The target is a pyridoxamine 5'-phosphate oxidase N-terminal domain-containing protein from Actinomycetes.

Target sequence: MNQRARIVMSDDEVTAFIAESRKLQLGTINPDGTPHLVTMFYGLTDGKISFWTYGKAQKTRNIERDARVSCLIEAGEEYSDLRGVLVYGVARRIDEPEGILDVGMNVARRMAGMPEAEELLTEYVAYTGRKRIAFVVEPTRVISWDHRKLATAV

Starting minibinder sequence: VNPEKMTDDELQALINAIYNGDFETEADYERGVLALFVALKSSKGSSPSHRRVARAGRRLLEAVAEAQ

Modelled complex:
């Protein structure tokens, strides 16, 4: 087994890594072709990466022009514990109010980390989300690595 | 800082940070806005200085919600 094959995550490991992480780097395409990058909290909607944002945000304008996105989730400080998932995909816009609020709740829970605050989070989402839209990332390619597997391959 | 237990000075500092955009990332900014929302909903103080800070915080939250 080559080194690259040894460090690739299984589908279940990718799912778990995405579920346990809280922030991602979102890549979108600027008008001049340069990458736009933002660090965001994300949620899961039907197992897919989702986020919400303001309609006039740069990321929104970029996606409306070219819906291709990249989502990087990574962890680790030392070479031996570096790990990550890179999801390439197409951002699908959600305009329905209930769908936007659902994504907002999924993001807010991940951001807060305190499930017993559900009523407060519901008020927060309703208040701050009035002019937001949501996106769900439809994956086209998934790349993963987990250097911790190198230590166990002996 | 626990948003449910912020002092008036801490609350004012959070308001200033949100207003000025003094955050390294969009994620940190959004967490700051949530913290402000929680602090204002958890507020129990009634002093004139607290009421002034709380009013400023509610105006900021409204501005954040409307600016987008």
């Amino acid at each position: 087994m080559n080194q690259r094959a040894r460090i690739v995550m299984s589908d279940d490991e990718v799912t778990a890594f995405i579920a346990e992480s809280r922030k991602l780097q979102l890549g979108t395409i600027n008008p001049d072709g340069t990458p736009h990058l933002v660090t965001m909290f994300y949620g899961l909607t039907d197992g897919k990466i989702s986020f919400w944002t303001y309609g006039k945000a740069q990321k929104t304008r970029n996606i409306e022009r070219d819906a291709r996105v990249s989502c990087l989730i990574e962890a680790g400080e030392e070479y031996s514990d570096l790990r990550g998932v890179l999801v390439y995909g197409v951002a699908r816009r959600i305009d329905e109010p209930e769908g936007i609020l659902d994504v907002g709740m999924n993001v807010a829970r991940r951001m807060a980390g305190m499930p017993e605050a559900e009523e407060l989070l519901t008020e927060y989402v309703a208040y701050t989300g009035r002019k937001r839209i949501a996106f769900v990332v439809e994956p086209t390619r998934v790349i993963s690595w987990d250097h911790r597997k190198l230590a166990t391959a002996v | 800082v626990n948003p449910e237990k912020m002092t008036d000075d801490e609350l004012q500092a959070l308001i200033n940070a949100i207003y000025n955009g003094d955050f390294e990332t969009e994620a940190d900014y959004e967490r700051g806005v949530l913290a402000l929302f929680v602090a204002l909903k958890s507020s129990k103080g009634s002093s004139p200085s607290h009421r002034r800070v709380a009013r400023a915080g509610r105006r900021l939250l409204e501005a954040v919600a409307e600016a987008q």

All structures and outcomes here come from computational prediction, with nothing measured in the laboratory.

The first trial puts serine in place of Leu61, in the binder's third helix, and gives a large predicted loss. Leucine rests against the ring of target Tyr127, whereas the serine variant cannot be placed on the target with confidence. A small, polar side chain is probably a poor substitute at this hydrophobic contact. The starting design remains the parent sequence, meaning the best so far and the basis for the next mutation.

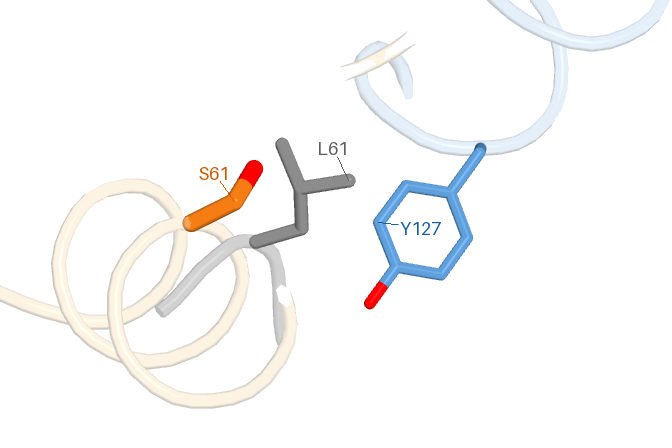
Serine in place of binder Leu61 near target Tyr127, with the old side chain in gray, the new one in orange and the target in blue. Dashes in these pictures mark polar contacts in a single prediction; the text goes by what most predictions agree on, which may be fewer bonds.

With aspartate in place of Glu30, in the binder's second helix, predicted binding is essentially unchanged. Both side chains form a salt bridge with target Arg132, so the pairing appears to tolerate an acid shorter by one methylene group. The parent sequence keeps glutamate.

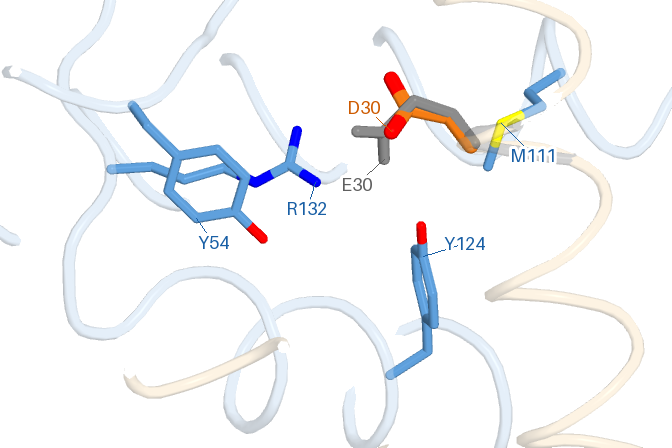
Aspartate in place of binder Glu30, with target Tyr54, Met111, Tyr124 and Arg132.

Proline in place of Leu34, also in the second helix, is predicted to weaken binding greatly. The leucine sits among target Met111, Ala112 and Tyr124, and with proline no reliable binding arrangement emerges. Proline lacks the backbone amide hydrogen that a helix uses for hydrogen bonding, so it may distort the helix as well as remove nonpolar contacts.

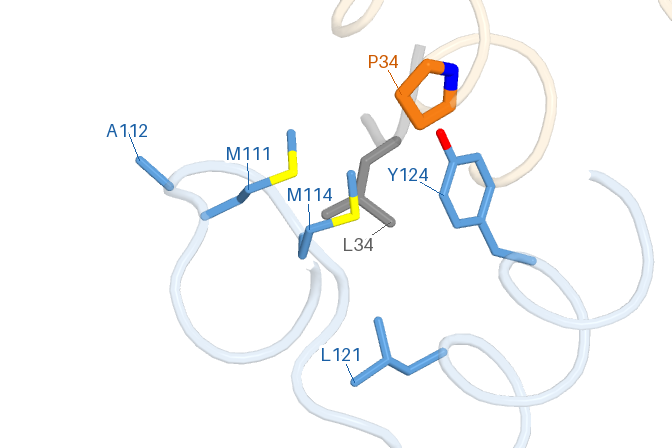
Proline in place of binder Leu34, with target Met111, Ala112 and Tyr124 among its neighbors.

Valine in place of Leu61 is disfavored by the calculation. Valine still touches target Tyr127, but the backbone hydrogen bond from binder Glu62 to that tyrosine disappears. The shorter side chain, branched close to the backbone, may seat this part of the helix less well.

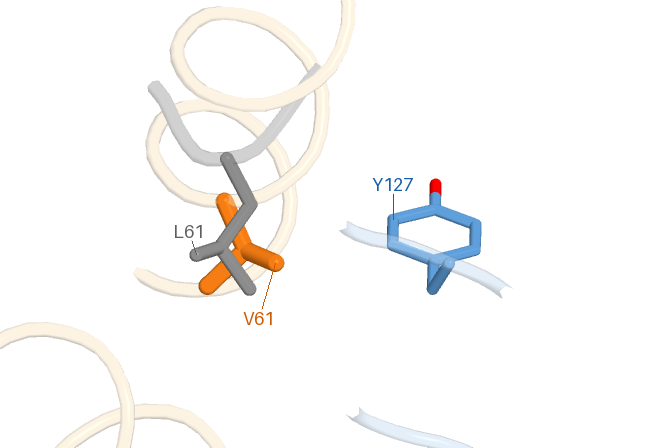
Valine in place of binder Leu61, beside target Tyr127.

With valine in place of Glu30, the modelled interface deteriorates sharply. The salt bridge to target Arg132 gives way to nonpolar contacts with Met111 and Ala112, and the binder shifts. Binder Glu26, Arg31 and Val33 now meet target Phe41, Met114 and Tyr124, respectively, while binder Thr25, Glu26 and Ala27 part from target Thr39, Lys59 and Lys23. The acid at position 30 seems to help hold the binder in register.

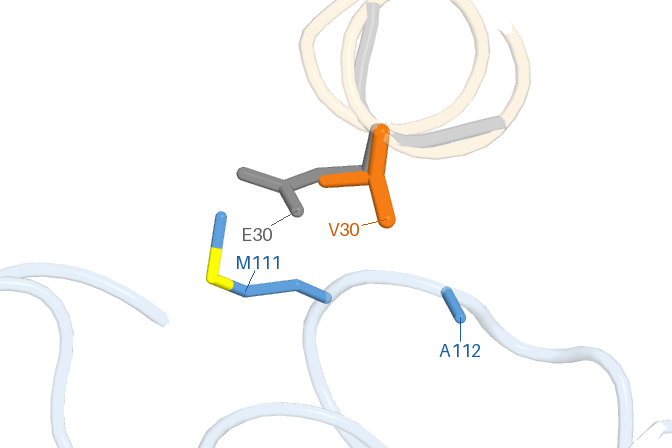
Valine in place of binder Glu30 near target Met111 and Ala112, with the old binder superimposed on the new pose.

Glycine in place of Glu26, early in the second helix, brings a predicted loss. The salt bridge with target Lys59 is gone, and glycine finds no lasting partner. Next door, binder Ala27 loses its contact with target Lys23 and its backbone hydrogen bond with Thr39. Both the missing charge and the flexibility of glycine could contribute.

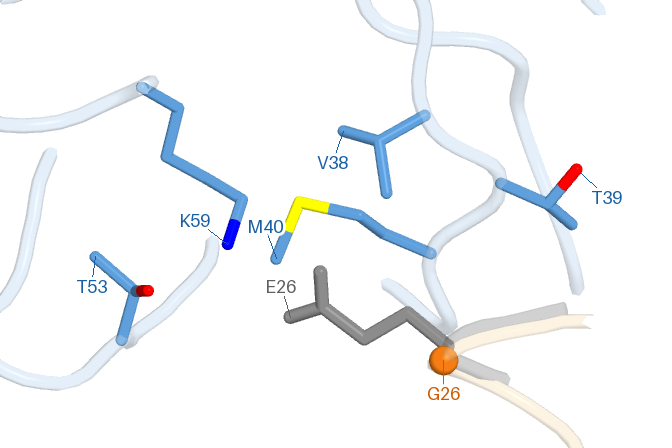
Glycine in place of binder Glu26, with target Val38, Thr39, Met40 and Lys59.

Alanine in place of Glu30 reduces predicted binding. Like valine, it exchanges the salt bridge to target Arg132 for contacts with Met111 and Ala112, and the binder shifts with the same gains and losses elsewhere. Alanine suits a helix better than valine, which may explain its milder penalty. Of the replacements tried here, only aspartate preserves predicted binding, pointing to negative charge as the important property.

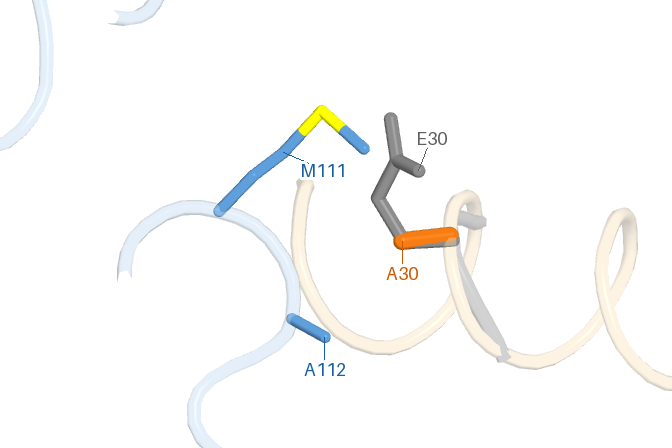
Alanine in place of binder Glu30 near target Met111 and Ala112, with the old binder overlaid on the new pose.

Leucine in place of Glu4, in the binder's N-terminal loop, is predicted to strengthen binding. Glutamate has no persistent target contact, whereas leucine lies against target Met114 and Glu116. A nonpolar side chain plausibly suits the methionine and avoids bringing like charges together.

Elsewhere, binder Pro3 reaches target Met114, binder Asp28 forms a salt bridge with target Lys23, and binder Leu34 meets target Ala108. In exchange, binder Ala27 gives up its contact with target Lys23 and its backbone hydrogen bond with Thr39, and binder Leu61 no longer packs against target Tyr127. The Leu4 variant becomes the parent sequence.

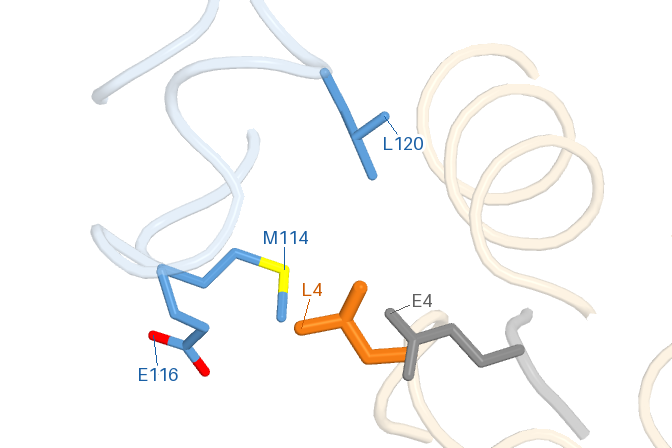
Leucine in place of binder Glu4, with target Met114, Glu116 and Leu120.

Methionine in place of Phe37, in the second helix, is strongly disfavored by the calculation. Either side chain touches target Glu123, Tyr124 and Tyr127, although binder Leu34 loses its contact with target Ala108. The contacts hardly explain so large an effect. A rigid aromatic ring may fit between the tyrosines better than a flexible chain does.

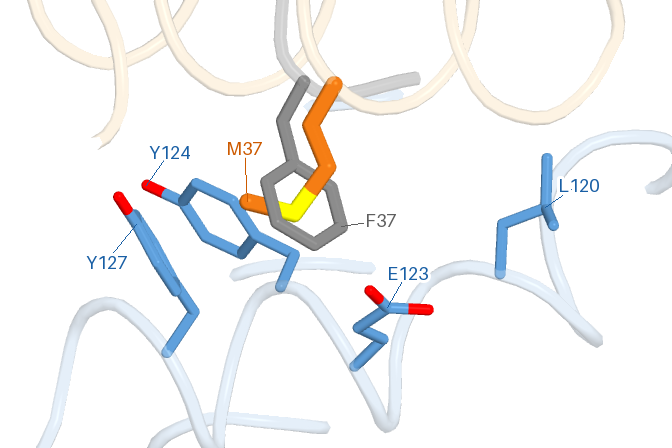
Methionine in place of binder Phe37, with target Leu120, Glu123, Tyr124 and Tyr127.

Valine in place of Leu34 produces a large predicted loss. In the current parent sequence, leucine fills a hydrophobic patch made of target Ala108, Met111, Ala112, Leu121 and Tyr124. Valine reaches only Met111 and Tyr124, and a new contact between binder Glu30 and target Met111 does not compensate. Its shape probably suits both the patch and the helix less well.

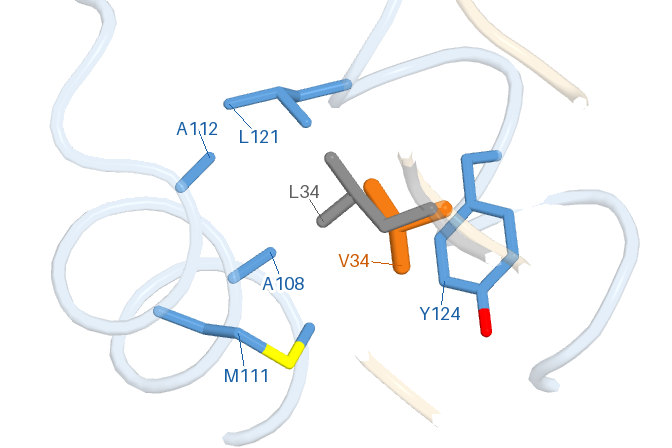
Valine in place of binder Leu34, with target Ala108, Met111, Ala112, Leu121 and Tyr124.

With alanine in place of Leu61, predicted binding is reduced. Leu61 now engages target Tyr127 through a backbone hydrogen bond, while alanine makes no sustained contact. Binder Glu30 gains a hydrogen bond to target Tyr124 and binder Phe37 meets target Thr128, but binder Thr25 leaves target Thr39. Since alanine has the same backbone groups, the leucine side chain may act by positioning the helix, an interpretation that also fits serine and valine.

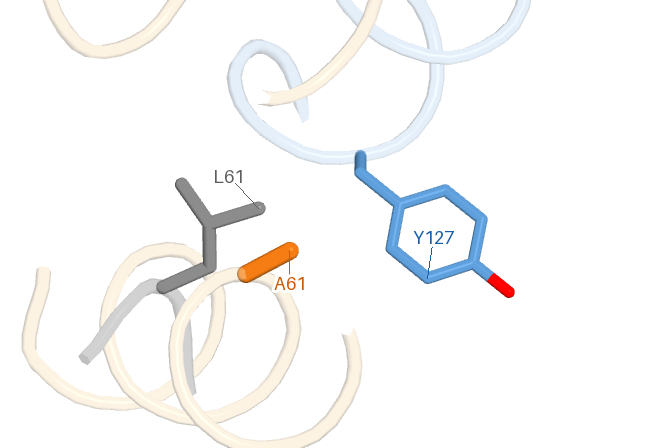
Alanine in place of binder Leu61, beside target Tyr127.

Tyrosine in place of Leu4 is predicted to weaken binding. The ring keeps the contact with target Met114 but not with Glu116, and binder Asp28 and Leu34 lose target Lys23 and Ala108, respectively. Backbone hydrogen bonds form from binder Ala27 to target Thr39 and from binder Glu62 to target Tyr127, as does a salt bridge from binder Glu66 to target Arg130. These do not make up the difference, suggesting that compact leucine fits this site better.

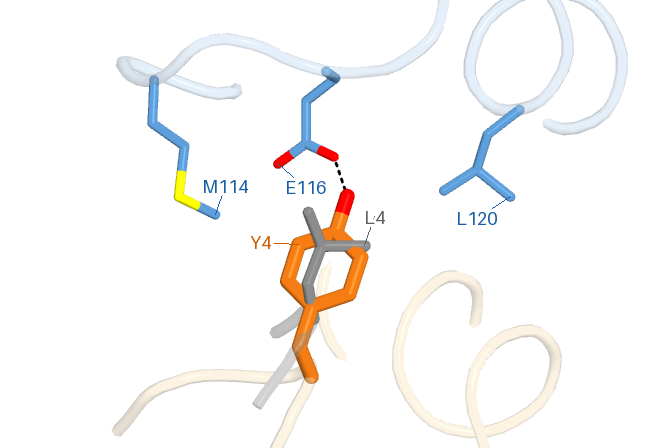
Tyrosine in place of binder Leu4, with target Met114, Glu116 and Leu120.

With glycine in place of Leu34, the modelled interface deteriorates. Of the whole hydrophobic patch that leucine covers, glycine only grazes target Tyr124. The penalty is nevertheless smaller than for valine, which retains more packing, so the contacts alone do not explain their order.

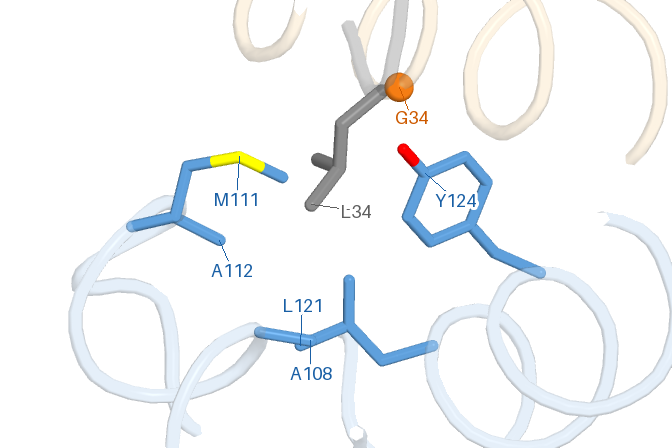
Glycine in place of binder Leu34, with target Ala108, Met111, Ala112, Leu121 and Tyr124.

Aspartate in place of Arg31, in the second helix, greatly reduces predicted binding. Arginine lies near the like charge of target Arg22, but it also rests on target Phe41 and Met111. Aspartate keeps only Phe41 and makes no salt bridge with Arg22. Binder Leu4, Leu34 and Val38 lose target Glu116, Ala108 and Leu120, respectively, although binder Ala27 recovers its earlier links to target Lys23 and Thr39, and binder Glu66 pairs with target Arg130. The packing of the long arginine chain apparently outweighs any repulsion.

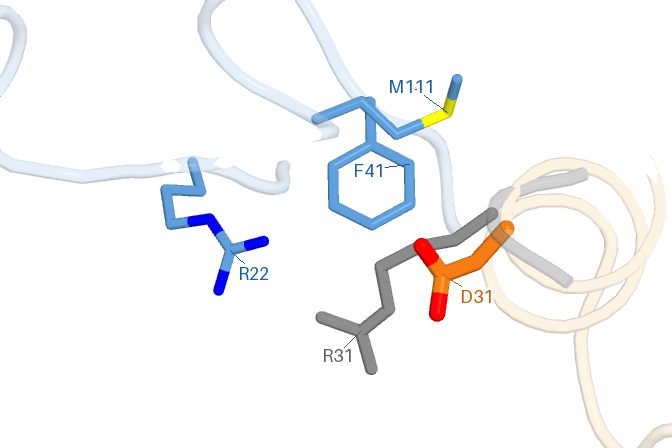
Aspartate in place of binder Arg31, with target Arg22, Phe41 and Met111.

Serine in place of Thr25, in the loop before the second helix, leaves predicted binding about the same. Threonine sits against target Thr39, which serine only brushes. The extra methyl group thus seems to contribute little, and the parent sequence stays as it is.

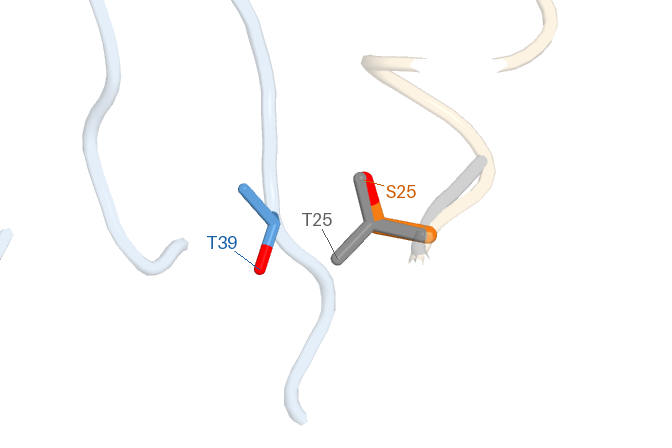
Serine in place of binder Thr25, beside target Thr39.

Glutamate in place of Ala65, in the third helix, gives a predicted gain. It preserves the contact that alanine makes with target Tyr127 and adds a salt bridge to target Arg130. The likely advantage is that its methylene groups can lie along the ring while its carboxylate reaches the positive charge. Glu65 joins Leu4 in the parent sequence.

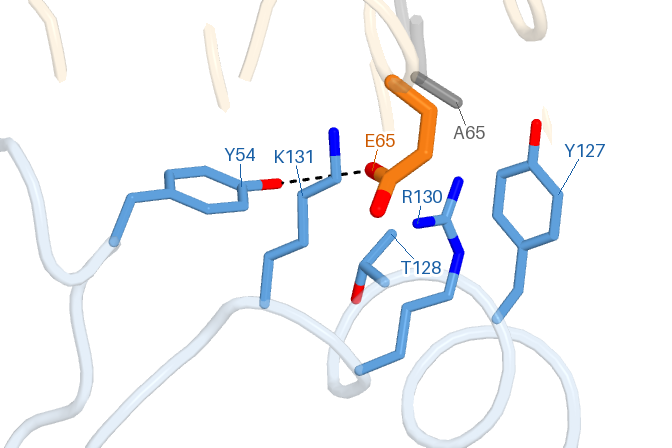
Glutamate in place of binder Ala65, with target Tyr54, Tyr127, Thr128, Arg130 and Lys131.

With phenylalanine in place of Asn2, in the N-terminal loop, the modelled interface deteriorates severely. Asparagine only skims target Met114, whereas phenylalanine presses against both Ala112 and Met114. However, binder Pro3, Leu4 and Leu34 lose target Met114, Glu116 and Ala108, respectively. The bulky ring may win its contacts by displacing more useful ones, and it is not carried forward.

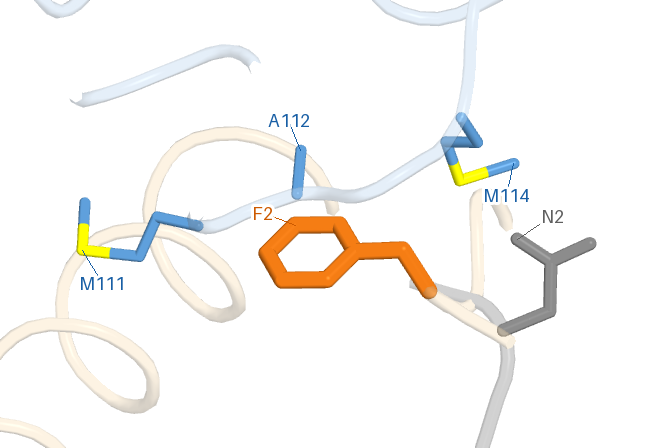
Phenylalanine in place of binder Asn2, with target Met111, Ala112 and Met114.

The best design overall has leucine in place of Glu4 and glutamate in place of Ala65. It shows a large predicted gain over the starting design, and its interface is modelled with confidence.

Final sequence: VNPLKMTDDELQALINAIYNGDFETEADYERGVLALFVALKSSKGSSPSHRRVARAGRRLLEAVEEAQ

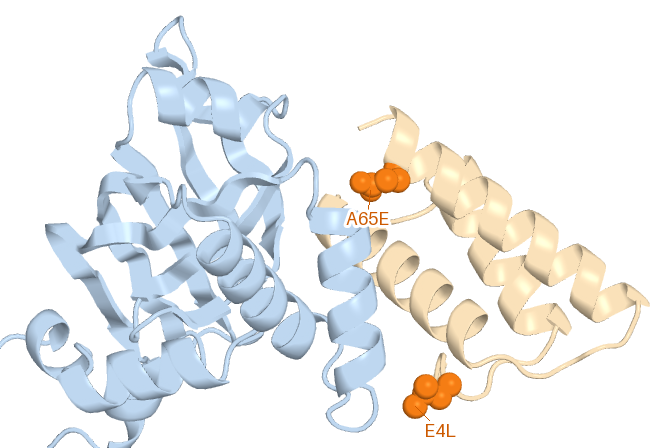
The whole final complex, with the target in pale blue, the binder in pale orange and side chains that differ from the start as orange spheres.

Against this target, the predictions favor a well-fitted hydrophobic center on the binder's second helix. Position 34 calls for leucine, facing target Ala108, Met111, Ala112, Leu121 and Tyr124, and position 37 for phenylalanine, beside target Tyr124 and Tyr127. Leucine is also preferred at binder position 4, against target Met114 and Glu116, and at position 61, near target Tyr127.

Around this center, the calculation favors acids that reach the target's arginines: glutamate or aspartate at binder position 30 for Arg132, and glutamate at position 65 for Arg130. At position 31, the long arginine is preferred to aspartate despite nearby target Arg22. Glutamate is preferred to glycine at position 26, although its salt bridge with target Lys59 is not a feature of the final interface, and position 25 accepts threonine or serine.

The predictions argue against proline or glycine at the helical sites tested, smaller side chains at positions 34 and 61, methionine at 37, loss of the negative charge at 30, and bulky aromatic rings at 2 and 4. A contact gained at a mutated residue has to be weighed against what the rest of the modelled interface gives up.